Shaping a minibinder against a STAS domain

The surface this binder covers is a patch of helices edged by loops, with hydrophobic side chains lying among charged ones. It belongs to a STAS domain-containing protein from Flavobacteriaceae, and the binder is a helical protein of 93 residues.

Target sequence: MNADDFKPVTIDITPREKVFCTCAAHKEENILLITLSGVCEYGSRGENYGRFFYEKIGLAILKHQPNAILVDMRNLSYEYGDRIVGVFQIFNEVRIFGDDTVLAAFVLSDKNIKGIASLLGFHLNHPEPPIFLDIHEAYTYLYEYDKI

Starting binder: SILESLVERLSKSNDFFERIRILFQIRYLIRRIEKSGDSSNPEILESLDKLRSVLNELIDELDDSGSSDDDRRDFLIDFRADVDELIERIERQ

Computed backbone of the complex, before any changes:
């Protein structure tokens, strides 16, 4: 996966609760790269990074209508809590609305995989997008599916 | 109609999170209308006209609030343009 193949788009970069969401569209393929970063702090302070990510990912999907979405979470720190569910919730809703052609792949790291694995064990009621630890594998998965 | 009901719900929503959910459903129905070729139905055109009006109201709401939320505004403007194009295509055929 070559980062130079992606062109940044300005969906929203405004930080909220020390988290960030950026978006880049692939120059030649209908693949959208969404990068989540920052720190998902422990807390019950209502309005939250989960709704922020949901809104930003949702707006990006609606605007760019991608066939495939690569969600890079390698620089997002998350330990526990259920607000991160918003990141995954939007993709379940895209499928429910009959848009089965939109694929997603998530790339995790040591900063979040332990907490997310625990969370997904409690909320696995629907098929979920594949999870990877290597962004090149995630990209290859999306790229090869889009070509088939 | 389902499209008319969704447009009514979008118009009455005060929460952008709920607006996103409704917009996904509307986008799905518009895709089906474009694929089905059933675009000559006057009820569909009426619902699309109302959708355009609702999008104008939402854009005005952002402008009136003095918000610099460019992402939301840019999306609504782009979606309105897509709706305009579909209406024009239907009226031509």

All structures and binding changes here are computational predictions, not laboratory observations. Every swap is made in the binder, and each candidate is built on, and compared with, the current lead.

1. The first candidate swaps R to N at position 72 and F to V at position 75, both in helix 4. R72 forms a salt bridge with target E55, and F75 rests on target L59 and L62. The variant's predicted association with the target is disfavored relative to the starting design, which remains the lead. No reliable bound structure emerges. Losing either the positive charge or the broad ring could be responsible.

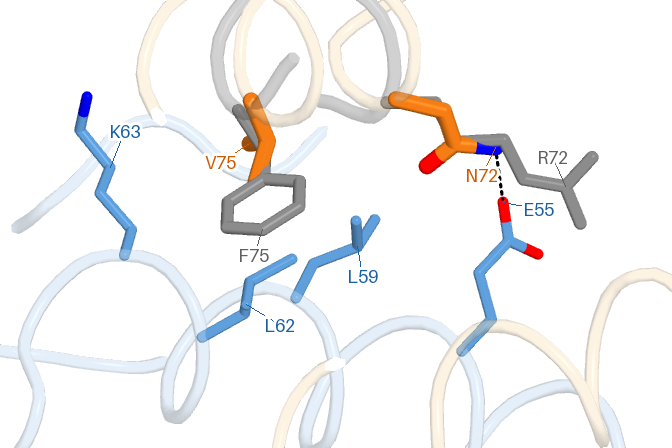
The F to V swap at 75 and R to N at 72 near target E55, L59, L62 and K63, with old side chains gray, new ones orange and target residues blue. Dashes in these pictures mark polar contacts in a single prediction; the text counts only contacts that most of the models share.

2. Next come I to Y at position 20 and D to L at position 71. I20, in helix 2, lies against target Y54 and L59. D71 pairs with target K56 and hydrogen bonds to the backbone of target D12, close to that residue's negative charge. Predicted affinity falls sharply, and both swaps are dropped. The complex cannot be modelled with confidence, but tyrosine may crowd the interface, and leucine cannot make aspartate's polar contacts.

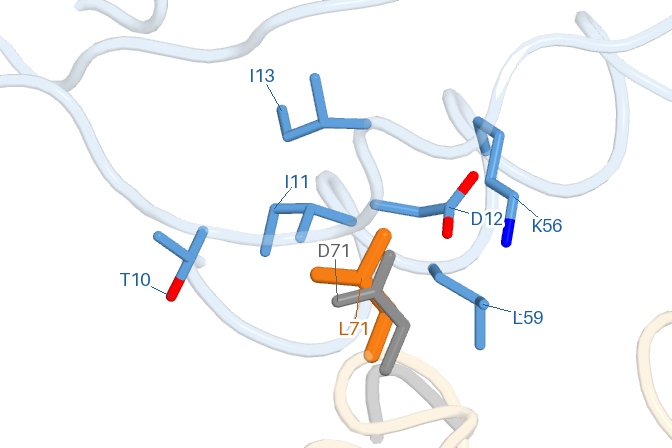
D to L at 71, overlaid on the earlier pose, near target D12, K56 and L59.

3. This candidate changes L to M at position 23 and K to R at position 35, both in helix 2. L23 only grazes target L62, and K35 has no lasting partner. The variant's computed affinity increases, making it the current lead. M23 and R35 touch no more than their predecessors, though binder I20 now reaches target E55 and binder R21 packs against target E93. A subtle settling of the helix may help, but the swapped residues' own contacts do not explain the gain.

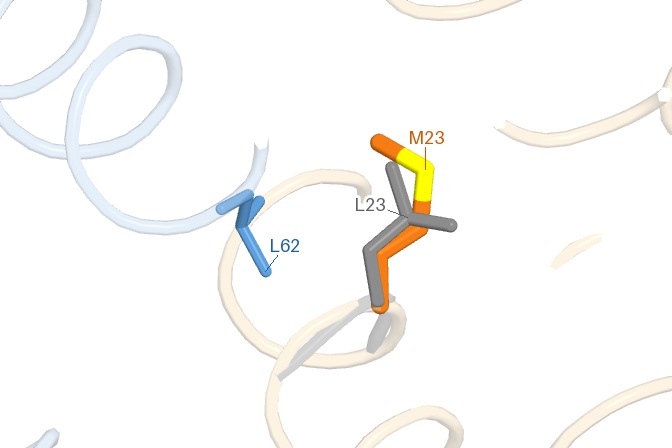
L to M at 23 beside target L62.

4. Here the swaps are F to M at position 17 and F to L at position 75. F17 lies against target R51 and Y54, while F75 covers target L59, L62 and K63. Modelled binding worsens, so the lead stands. The variant has no well-defined placement. Both replacements are hydrophobic, so the loss may reflect shape, though either site could be the cause.

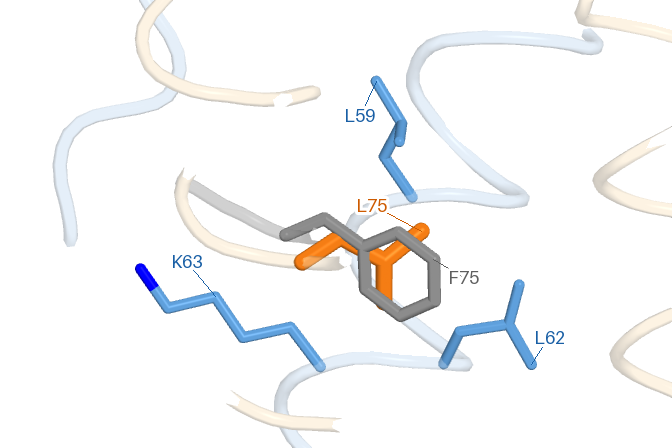
F to L at 75 with target L59, L62 and K63.

5. This candidate combines D to E at position 15, D to F at position 74 and F to L at position 75. D15, in a loop, forms a salt bridge with target R51; D74 has no regular partner; F75 covers target L59, L62 and K63. Predicted association is strongly disfavored, and nothing is kept. The binding geometry is again uncertain. Every candidate that shrinks F75 has lost ground, suggesting that the ring matters, although it never changes alone.

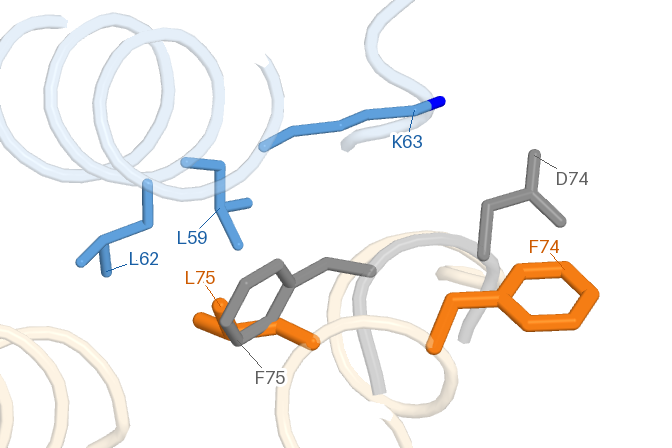
F to L at 75 and D to F at 74 near target L59, L62 and K63.

6. The swaps are F to Q at position 17, R to K at position 31 and I to T at position 59. F17 leans on target R51 and Y54, R31 brushes target Q65 and D99, and binder I59, in helix 3, makes no consistent contact. Predicted affinity improves, giving a new lead. In a shifted pose, Q17 keeps the old packing and adds a hydrogen bond to target R51, T59 meets target L62 and K63, and K31 sits free. Glutamine's amide plausibly suits the neighboring arginine, but the gain belongs to the swaps as a group.

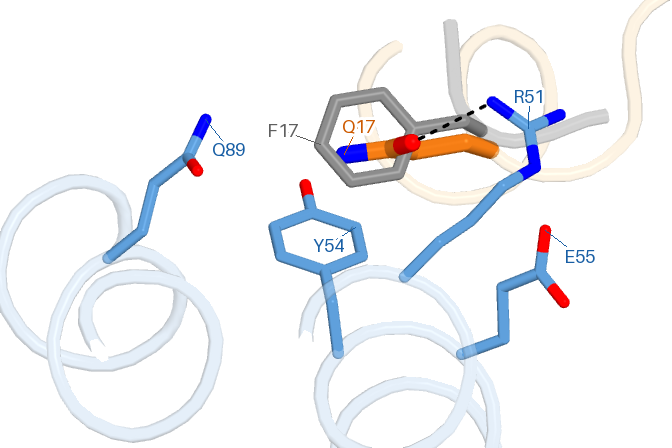
F to Q at 17 among target R51, Y54, E55 and Q89.

7. Helix 2 now receives F to D at position 16, I to D at position 20 and R to N at position 27. F16 touches target I13 and E55; I20 sits among target Y54, E55, G58 and L62; R27 skims target L62 and Q65. The variant's computed affinity decreases steeply, and it is set aside. No dependable complex is predicted. The aspartates probably cost hydrophobic packing while bringing negative charge up against target E55.

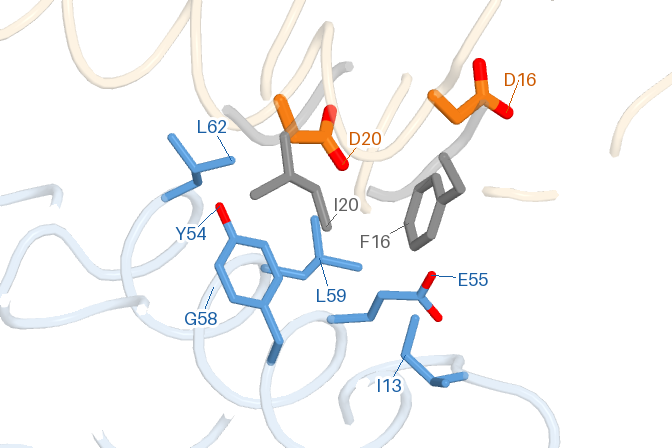
I to D at 20 and F to D at 16, overlaid on the earlier pose, near target I13, E55, L59 and L62.

8. This candidate takes I to Y at position 20, Q to L at position 25 and Y to L at position 28. I20 nestles against target Y54, E55, G58 and L62, Q25 contacts target F97, and Y28 contacts target F97 and G98. Modelled binding worsens greatly, leaving the lead unchanged. The binder's placement is unresolved. Tyrosine at 20 has now appeared in two large losses, which hints at too little room there without clearing the other swaps.

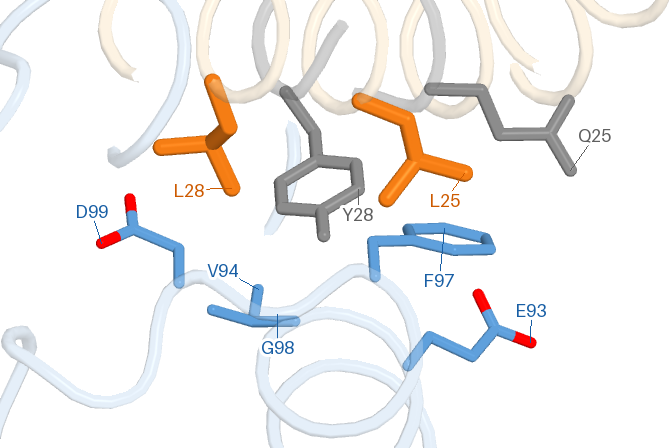
Y to L at 28 and Q to L at 25, overlaid on the earlier pose, near target E93, V94, F97 and G98.

9. Next are I to L at position 20, Q to H at position 25 and N to Q at position 56. I20 has the same neighbors, Q25 rests on target F97, and N56 just reaches target Q65. Predicted association is disfavored relative to the lead, which stays. L20 touches target Y54, E55 and L59, H25 still meets target F97, and Q56 has no steady partner. The pose moves, pulling binder M23 and T59 off target L62 and bringing binder D69 near the like charge of target E55. Leucine's different branching may be what reseats the helix.

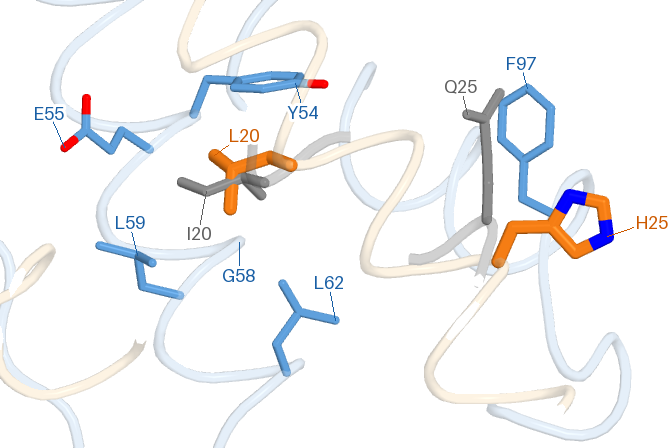
I to L at 20 and Q to H at 25 with target Y54, E55, G58, L59, L62 and F97.

10. A single swap follows, F to L at position 24, where the ring sits among target G58, I61, L62, I90 and V94. Computed affinity improves, and this becomes the lead. L24 retains all those neighbors except G58. Binder R27 now reaches target Q65, and binder D63 hydrogen bonds to the backbone of target D12, while binder I20 leaves target Y54. A smaller hydrophobic side chain seems to fit this hollow more comfortably.

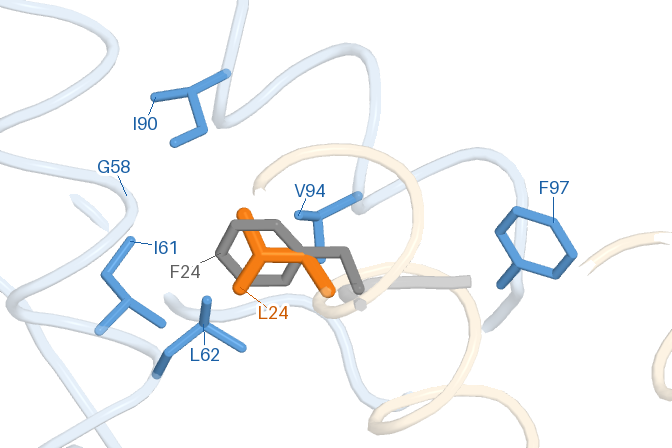
F to L at 24 among target G58, I61, L62, I90, V94 and F97.

11. This candidate swaps Y to G at position 28, D to L at position 63 and D to E at position 71. Y28 lies on target V94 and V102. D63 touches target L59, pairs with target K63 and bonds to the target's D12 backbone, while D71 is now unengaged. The variant's predicted affinity increases, and it takes over as lead. G28 lightly touches the target loop at F97 to D99, L63 packs against target L59, and E71 stays free. Binder I20, L24 and R27 gain contacts with target L59, G58 and I61, respectively. Removing the tyrosine may let helix 2 settle closer, and leucine suits a hydrophobic neighbor, but neither effect is isolated.

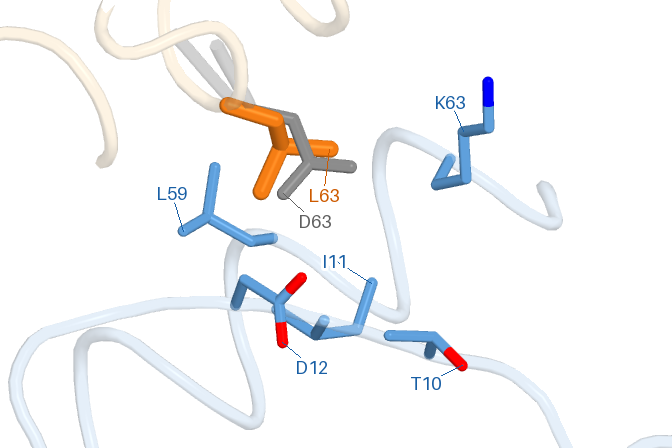
D to L at 63 near target D12, L59 and K63.

12. The swap is S to E at position 65, a loop residue with no persistent target contact. Modelled binding holds about level, and the lead keeps its serine. E65 finds no partner either, so the added charge probably has little to act on.

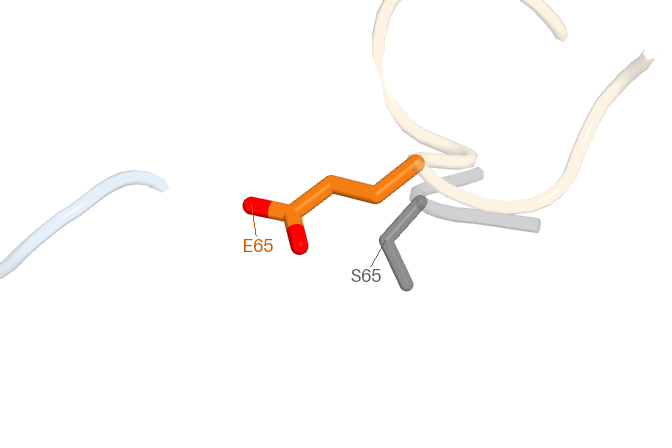
S to E at 65, with no target residue near enough to draw.

13. Here the only swap is I to V at position 20, where isoleucine contacts target E55, G58 and L59. Predicted association is disfavored relative to the lead, so isoleucine stays. V20 keeps G58 and L59 but loses E55, and a new backbone hydrogen bond between binder Q17 and target E55 evidently does not compensate. Valine is just one methylene smaller, which suggests a closely fitted site.

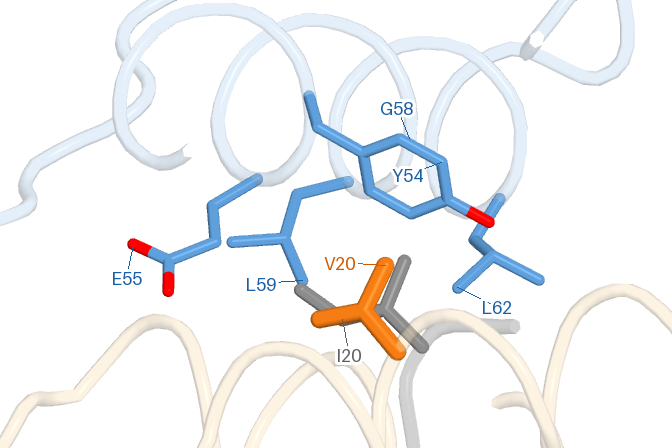
I to V at 20 with target Y54, E55, G58, L59 and L62.

14. This candidate changes Q to A at position 17 and R to H at position 32. Q17 hydrogen bonds to target R51 and packs against R51, Y54 and E55, while R32 barely reaches target G98. Computed affinity improves, and both swaps join the lead. A17 still touches R51 and E55, without the hydrogen bond. H32 lies against target I96 and F97 and hydrogen bonds to D99. Binder R27, K31 and R35 engage target D100 or T101, while binder L24 loses target I90 and V94, and binder Q25 loses target F97. A firmer hold on this loop may outweigh those losses, and glutamine's bond at 17 appears dispensable.

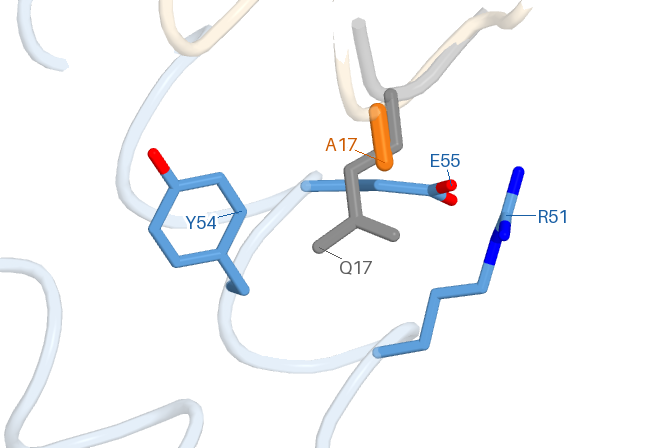
Q to A at 17 beside target R51, Y54 and E55.

15. The swaps are F to I at position 16 and L to I at position 63. F16 spans target I13, E55 and L59, and binder L63 touches target L59 and K63. The variant's predicted affinity decreases sharply, and neither swap is adopted. No trustworthy bound arrangement is found. Isoleucine branches close to the backbone and may lack the reach needed at either site.

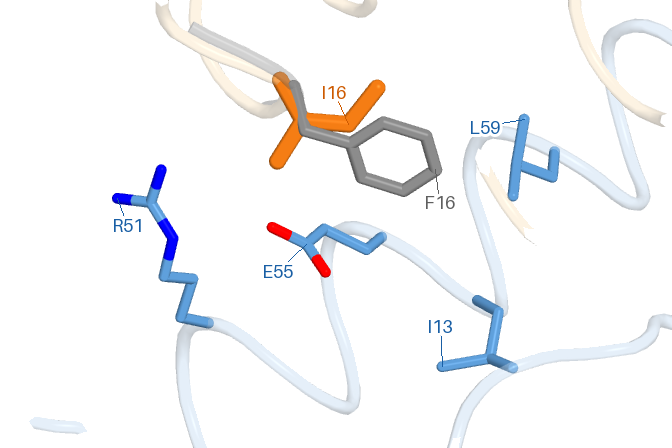
F to I at 16 with target I13, R51, E55 and L59.

The best design is candidate 14, with a confidently modelled interface and predicted binding far better than at the start. Its sequence is: SILESLVERLSKSNDFAERIRIMLQIRGLIKHIERSGDSSNPEILESLDKLRSVLNELTDELLDSGSSDDERRDFLIDFRADVDELIERIERQ

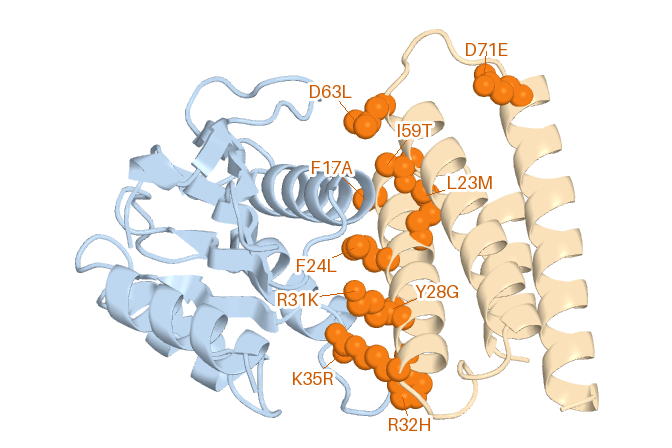
The final complex, with the target pale blue, the binder pale orange and side chains that differ from the start as orange spheres.

For this target, the predictions favor a closely fitted hydrophobic strip over target G58, L59, I61 and L62. On the binder, that means isoleucine at 20 and leucine rather than phenylalanine at 24, the two preferences supported by single swaps. Binder F16, M23, T59, L62 and L63 extend that packing, and small residues are accommodated at 17 and 28.

Around the strip, the predictions favor complementary polar groups. Binder D15 pairs with target R51, and binder D60 with target K63. Binder R27, K31, H32 and R35 supply hydrogen bonds and positive charge to the target loops around Q65 to N67 and D99 to T101.

They disfavor shortening position 20 and, on evidence from combined swaps, putting tyrosine or leucine there, placing acids at 16 and 20, or giving up the rings at 16 and 75, although F75 is not among the final modelled contacts.